# Changing a nanobody against a VapC family toxin

The target is a type II toxin-antitoxin system VapC family toxin from an Ignavibacteria bacterium: MQNILLDTHALLWFDQEPERFSPRVKKALCRKSATIFVSPVSLYELQRKLEIGKLPQAARLLENIDRRMVDYDFRFLPITARHAIVAARLDWDHRDPFDRLLVAQATEENCTIVSADQRFSQAGIHVMW

The starting binder is a nanobody of 121 residues: EVQLVESGGGTVQPGGSLRLSCEVSGTDVDIDAAGWDRQAPGKQRELVATIESNGSIDYADSVKGRFAISRDKDKNTVYLEMNNLKPEDTAVYYCDVIYISDPPNPLEISWGQGTQVTVSS

The two are predicted to dock like this:
């Protein structure tokens, strides 16, 4: 059984541009044995960008998020106190707090991250694209 | 309903060749990508080859230079030419197609039932 955590852009691309994923990633996301997680961090990041006039295409996803999670059979991966502490301690020179929380969640929950950003692999977790 | 029928499997000696075919039927579905996976006894299923609608092709390292994937859009058929076959290529080979669909789920995949390829002396 495989745990997969979508990064913020991967969630948006699945909803609106799924053709952007490689066939390998598409197959992984469609396996019945996979559990696909979305972090509340990604929702915060999307909503924030929408509020400041960036990523207007995120509006429909955010407006329908509960329905989309059900339709896609995606699950939220809660952020815990341990995730927050781990994120702050990461031996990783990437400073983005959203990305650090995703890495912390992926590390603690044994997830592979789906992301086009290969910097995640520098943090010691599995990344696919 | 999309249906996939594999054919072309069989038994061959090392160094031999086989051509697998996967006929796709059922609806007028625009295929985003097609491919072949294989599963050897006691092993996990592994990707062998993919071909995307834009013509991009990718192969597993273990088959590069020996296998060739192609697609005939007029016949809705995906092919895998397997040359210089080795005993380690022995597996059940599964065809798959990936397509983009309307909500509720934008990404779907269909699998065939598999065809046996056996390479033995």
């Amino acid at each position: 059984m495989q745990n997969i955590l979508l990064d913020t852009h991967a969630l948006l691309w699945f909803d609106q541009e799924p053709e952007r994923f490689s066939p390998r990633v598409k197959k992984a996301l469609c396996r019945k044995s996979a559990t696909i997680f979305v972090s509340p961090v990604s929702l915060y990041e999307l909503q924030r960008k929408l509020e400041i006039g960036k990523l207007p295409q995120a509006a429909r996803l955010l407006e329908n998020i509960d329905r989309r999670m059900v339709d896609y059979d995606f699950r939220f991966l809660p952020i815990t106190a341990r995730h927050a502490i781990v994120a702050a301690r990461l031996d990783w020179d990437h400073r983005d707090p959203f990305d650090r929380l995703l890495v912390a969640q992926a590390t603690e929950e044994n997830c592979t991250i789906v992301s086009a950003d290969q910097r995640f692999s520098q943090a010691g977790i599995h990344v696919m694209w | 309903e999309v249906q996939l029928v594999e054919s072309g499997g069989g038994t061959v000696q090392p160094g031999g060749s086989l051509r697998l075919s996967c006929e796709v039927s059922g609806t007028d579905v625009d295929i985003d990508a097609a491919g072949w996976d294989r599963q050897a006894p006691g092993k996990q299923r592994e990707l062998v080859a993919t071909i995307e609608s834009n013509g991009s092709i990718d192969y597993a390292d273990s088959v590069k230079g020996r296998f060739a994937i192609s697609r005939d859009k007029d016949k809705n058929t995906v092919y895998l030419e397997m040359n210089n076959l080795k005993p380690e290529d022995t597996a059940v080979y599964y065809c798959d197609v990936i397509y983009i669909s309307d909500p509720p789920n934008p990404l779907e995949i269909s699998w065939g039932q598999g065809t046996q390829v056996t390479v033995s002396s």

The site is mostly helical. It includes the target's largely nonpolar F14, P18, P23, L29, C30 and Y72, its charged E19, K26, K27, R68 and D71, and F21 in a loop. Numbering is sequential along each chain, not by an antibody scheme.

The structures and binding effects here may be plausible, but all are computed and none is measured. Each variant is compared with the baseline, the best design so far. Changes are always in the binder, and only those said to be kept carry forward.

## L107P

Problem: What happens when proline replaces this CDR3 leucine?

Solution: L107P is predicted to weaken binding. The binder's L107 rests against target F14, K26 and C30, whereas the variant cannot be placed reliably. Proline probably lacks the reach and constrains the loop.

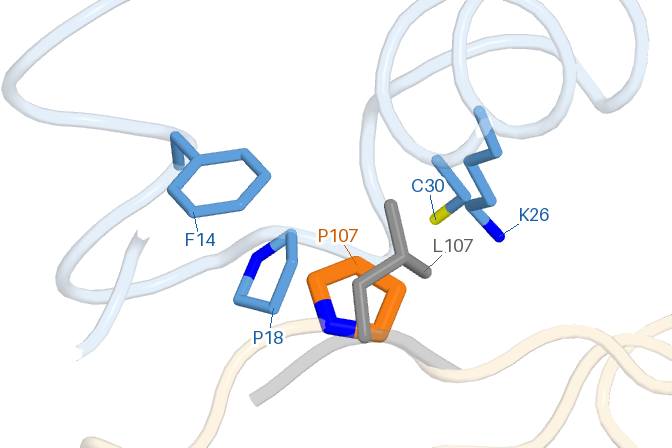
L107P near target F14, P18, K26 and C30, with the old side chain gray, the new one orange and target residues blue. Throughout, dashed lines are the polar contacts of just the one model drawn; some don't hold up in repeat predictions, and the text doesn't count them.

## L107A

Problem: How does alanine fare at the same position?

Solution: Predicted binding weakens sharply, and the binding geometry is again uncertain. A methyl group presumably cannot cover the target surface that leucine fills between F14 and C30.

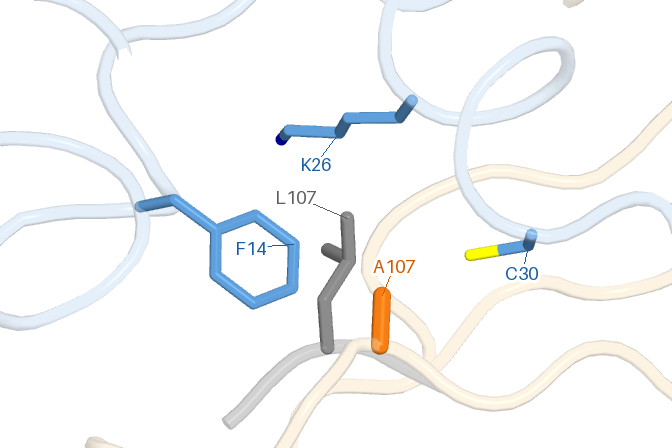
L107A near target F14, K26 and C30.

## P106F

Problem: What does an aromatic ring do in place of this CDR3 proline?

Solution: P106F is predicted to weaken binding greatly. Proline lies against target F14 and Y72, but no dependable arrangement emerges with phenylalanine. The ring may be too bulky, or the loop may need proline's rigidity.

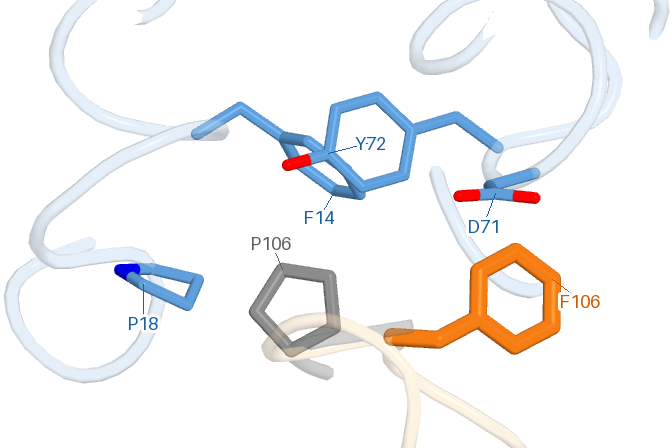
P106F near target F14, P18, D71 and Y72.

## E52R+I98V+L107Q

Problem: What follows from reversing a CDR2 charge while shortening one CDR3 side chain and making another polar?

Solution: Binding is predicted to weaken greatly. In the baseline, E52 meets target P23, I98 meets target P23, K26 and K27, and L107 covers its nonpolar patch. The variant has no trustworthy placement. Arginine near the target's lysines and glutamine on that patch are both plausible liabilities.

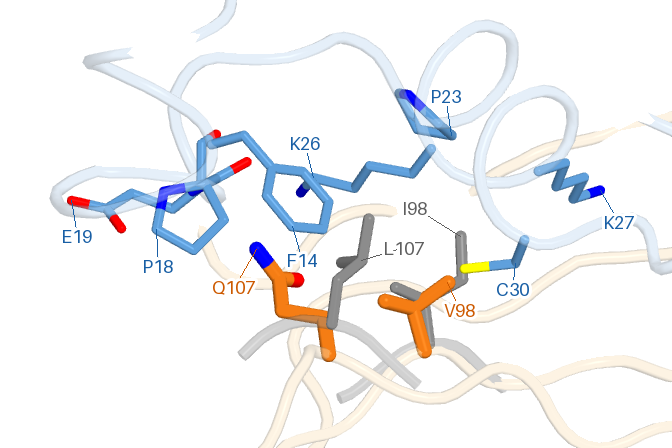
L107Q and I98V, laid onto the earlier design's pose, near target F14, P23, K26, K27 and C30.

## D30R+A33Q

Problem: How do a charge reversal and a longer polar side chain affect CDR1?

Solution: The pair is predicted to strengthen binding and is kept. A33 only grazes target P23, while Q33 lies against it and hydrogen-bonds to its backbone and to target K26. Binder position 30 makes no lasting contact either way. Elsewhere, I98 loses target P23 and I109 loses target K27. The hydrogen bonds are an appealing explanation, but neither change is tested alone.

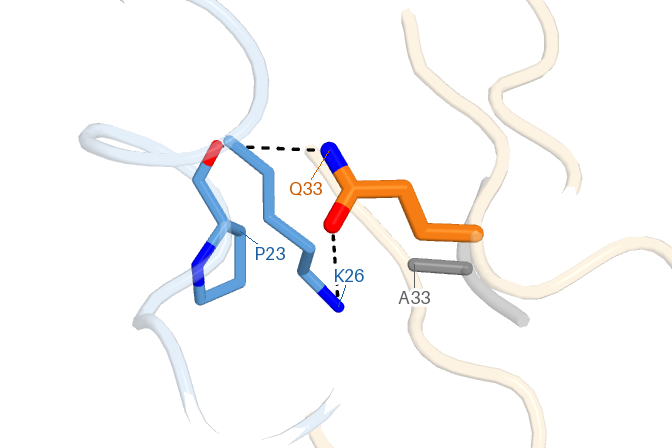
A33Q near target P23 and K26.

## I109L

Problem: Does it matter where this CDR3 side chain branches?

Solution: I109L weakens predicted binding. Both isomers sit against target C30, so the contacts do not explain the difference.

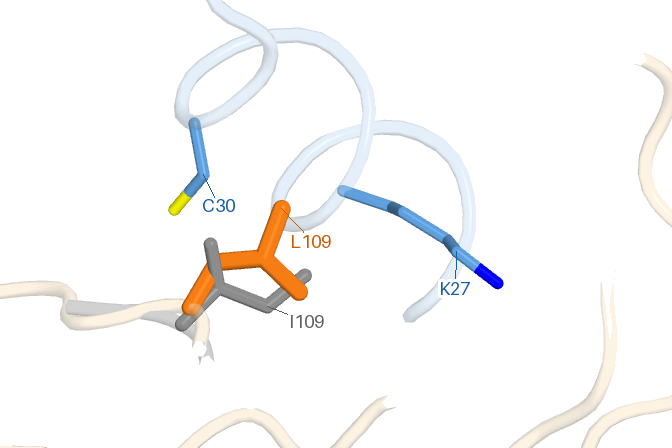
I109L near target K27 and C30.

## T50P+P103T+P106S

Problem: What if CDR2 gains a proline and CDR3 loses two?

Solution: The model predicts weaker binding. Binder position 50 still meets target P23, and position 106 still meets target F14 and Y72, but position 103 loses a faint contact with target R68. Although D32 gains target E19 and I109 regains target K27, Q33 loses its backbone hydrogen bond to target P23. That loss or a looser CDR3 could be responsible.

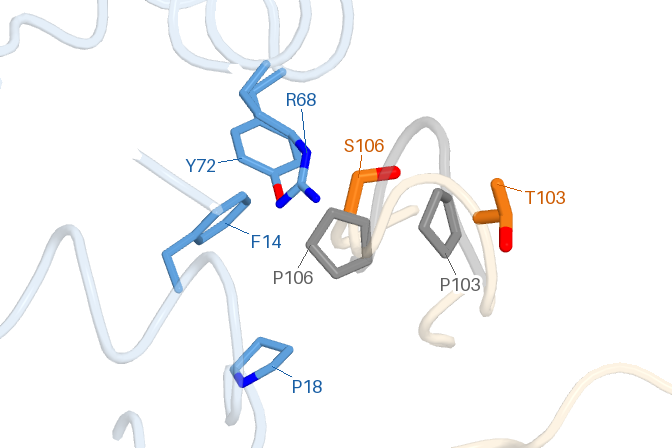
P106S and P103T near target F14, P18, R68 and Y72.

## D32L

Problem: What is the effect of trading a CDR1 acid for leucine?

Solution: D32L is predicted to strengthen binding and is kept. Aspartate's salt bridge with target K26 gives way to leucine nestling against target P18, E19 and K26. The binder's R30 now forms a salt bridge with target E19, and I98 reaches target C30. Leucine probably suits the carbon-rich parts of these side chains, and removing an acid near target E19 may also help.

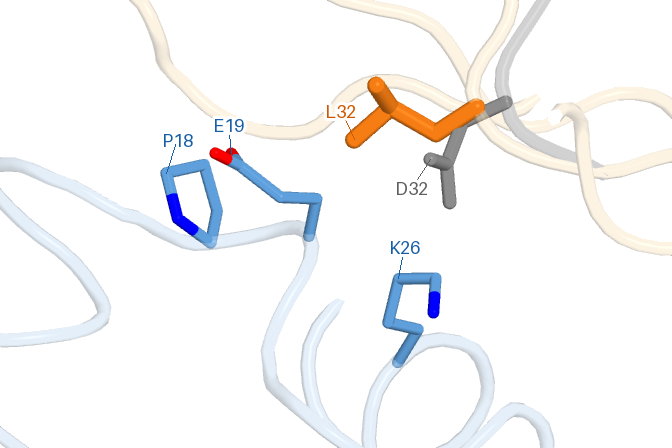
D32L near target P18, E19 and K26.

## E108Q

Problem: What does neutralizing this CDR3 glutamate do?

Solution: Predicted binding is essentially unchanged, and the baseline stays. Either residue only brushes target C30, so the charge seems to matter little.

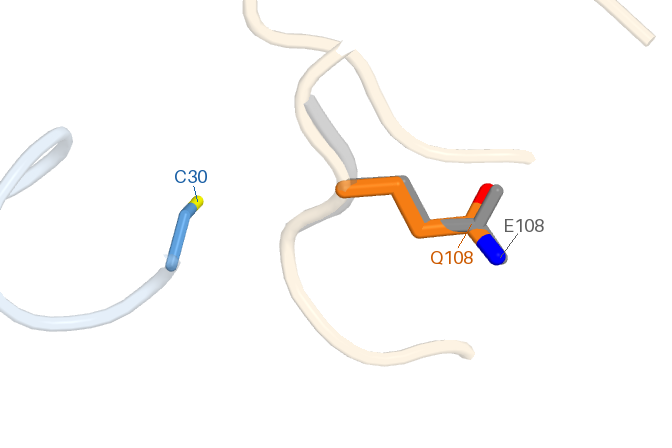
E108Q near target C30.

## I100V+L107M+E108Q

Problem: How does that same change fare alongside valine and methionine in CDR3?

Solution: Together they are predicted to strengthen binding, and all three are kept. In this baseline, L107 touches target F14, P18, K26 and L29. M107 retains these and adds target C30, which I98 loses. V100 has only slight contact with target P18, where isoleucine sat closely, and Q108 stays peripheral. Flexible methionine may fit the patch better, though its effect is not separated from the others.

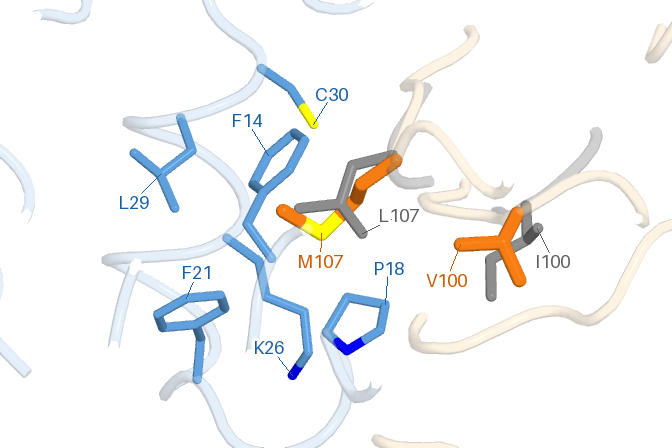
L107M and I100V near target F14, P18, F21, K26, L29 and C30.

## R30Y+L32F+V100I

Problem: What comes of two aromatics in CDR1 and a return to isoleucine in CDR3?

Solution: A large weakening of binding is predicted. Y30 loses arginine's salt bridge with target E19. F32 retains target P18 and E19, but both it and Q33 lose close packing with target K26. I100 lacks even valine's light contact with target P18. Disruption of CDR1 is a likely cause.

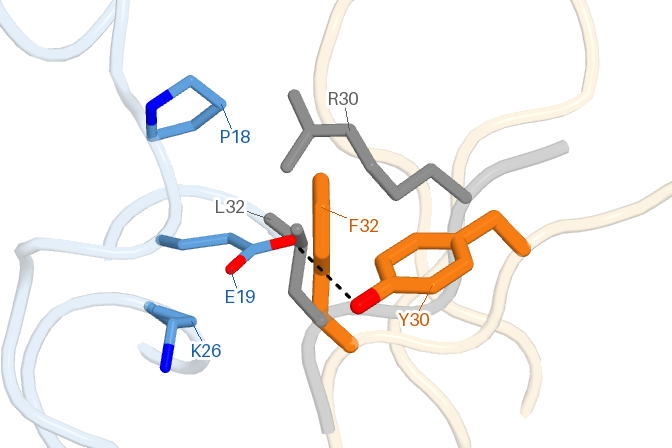
L32F and R30Y near target P18, E19 and K26.

## E52L

Problem: What happens when leucine replaces the CDR2 glutamate?

Solution: E52L is expected to weaken binding. In this baseline, E52 lies against target P23 and forms a salt bridge with target K26, while leucine only skims both. Unlike binder position 32, this position appears to benefit from an acid.

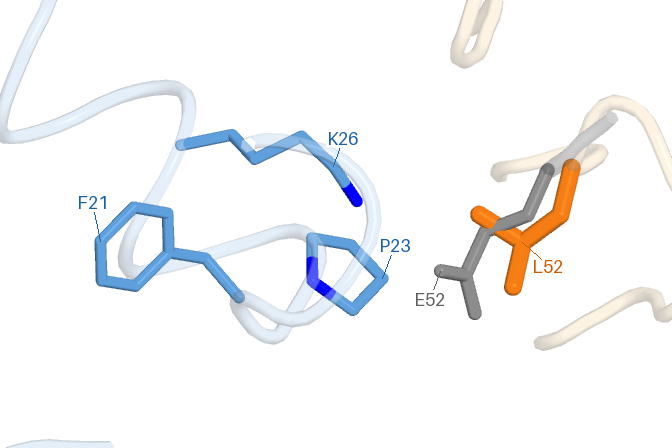
E52L near target F21, P23 and K26.

## D96E+P104Y+N105R

Problem: How do three larger CDR3 side chains fare?

Solution: The combination weakens predicted binding. E96 preserves the salt bridge with target K27 and adds packing there, while framework L47 loses that lysine. Y104 meets target R67, replacing proline's faint contacts with target R68 and D71. Binder position 105 stays unengaged, and M107 gains target F21. These mixed shifts reveal no clear cause.

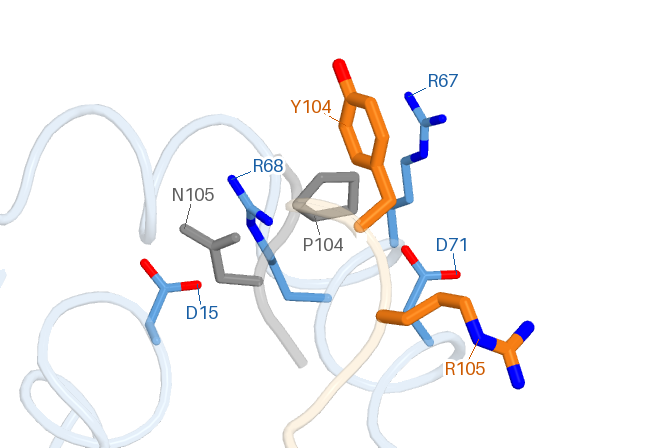
P104Y and N105R near target D15, R67, R68 and D71.

## N54D+I98V+Q108R

Problem: What if CDR2 gains an acid while CDR3 gains a base and a shorter side chain?

Solution: Predicted binding holds about level, so the baseline stays. Binder position 54 remains unengaged, and R108, like glutamine, just grazes target C30. V98 keeps target K26 but loses target K27, which I109 picks up, perhaps in compensation. L32 loses target E19.

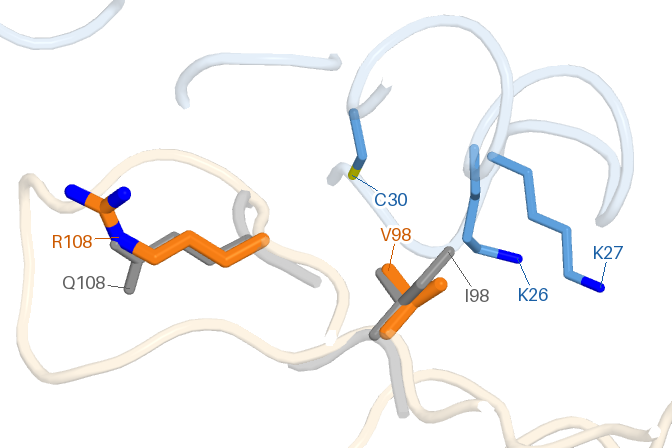
I98V and Q108R near target K26, K27 and C30.

## R30G+I109V

Problem: What does trimming one side chain each in CDR1 and CDR3 do?

Solution: The pair is predicted to weaken binding. Glycine cannot form arginine's salt bridge with target E19, while V109 still meets target C30. I98 gains target C30 and M107 gains target F21. The lost bridge may be the cause, but valine could contribute too.

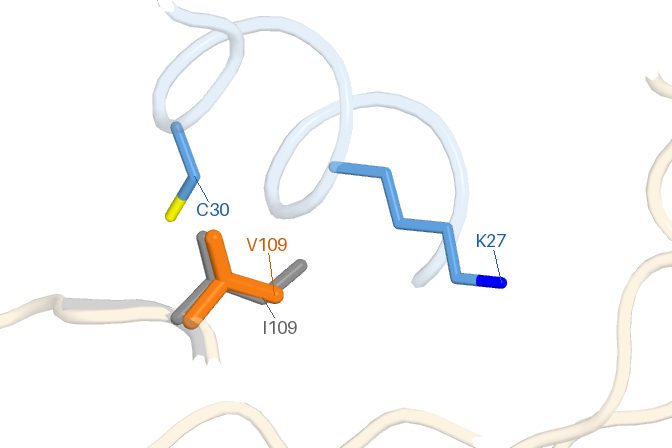
I109V near target K27 and C30.

## Q33F

Problem: How does phenylalanine compare with this CDR1 glutamine?

Solution: Q33F is predicted to weaken binding severely, and the variant's position on the target is uncertain. Q33 both lies against and hydrogen-bonds to target P23 and K26. Phenylalanine's ring cannot make those bonds and may crowd the site.

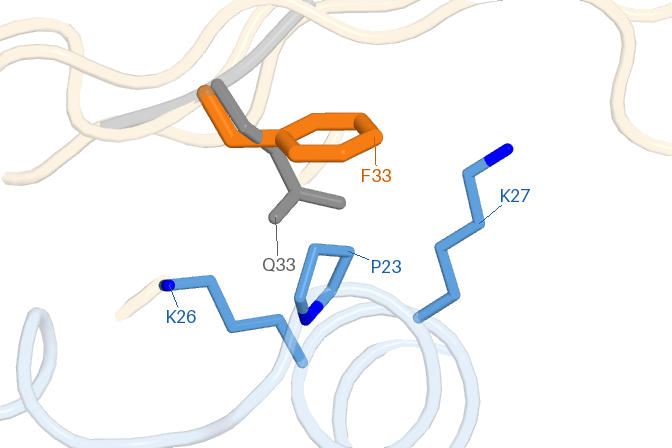
Q33F near target P23, K26 and K27.

## The resulting design

The best design carries D30R+D32L+A33Q+I100V+L107M+E108Q. It is predicted to bind far more strongly than the start, with moderate confidence in the modelled interface.

Its sequence is: EVQLVESGGGTVQPGGSLRLSCEVSGTDVRILQAGWDRQAPGKQRELVATIESNGSIDYADSVKGRFAISRDKDKNTVYLEMNNLKPEDTAVYYCDVIYVSDPPNPMQISWGQGTQVTVSS

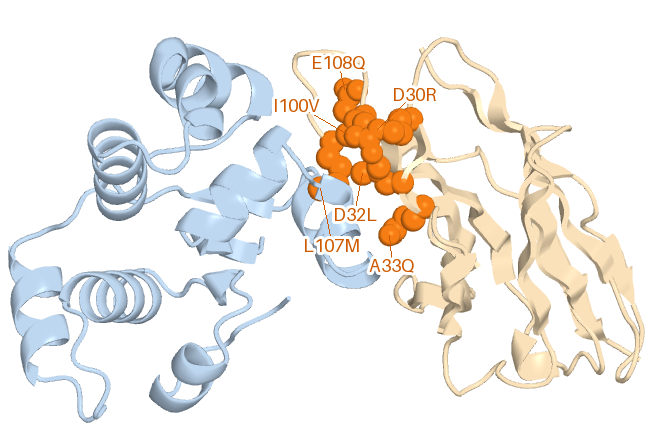
The whole final complex, with the target pale blue, the binder pale orange and side chains that differ from the start as orange spheres.

## What this target wants

The predictions favor a long, nonpolar side chain at binder position 107, covering target F14, P18, K26, L29 and C30. Beside it, they favor P106 against target Y72 and I109 against target C30.

In CDR1, they favor glutamine at 33 to hydrogen-bond with the target's P23 backbone and K26, leucine at 32 against target P18, E19 and K26, and probably arginine at 30 opposite target E19.

The target's lysines pair with binder acids in the model: K26 with E52, and K27 with D96 and framework D37. The binder's L47, T50 and I98 add packing around target P23, K26 and K27, while position 108 appears tolerant of different charges.

The predictions argue against alanine or proline at binder position 107, phenylalanine at 33 or 106, and leucine at 52 or 109. Replacing R30 or putting an aromatic at 32 also looks unfavorable, though that evidence comes only from combined changes.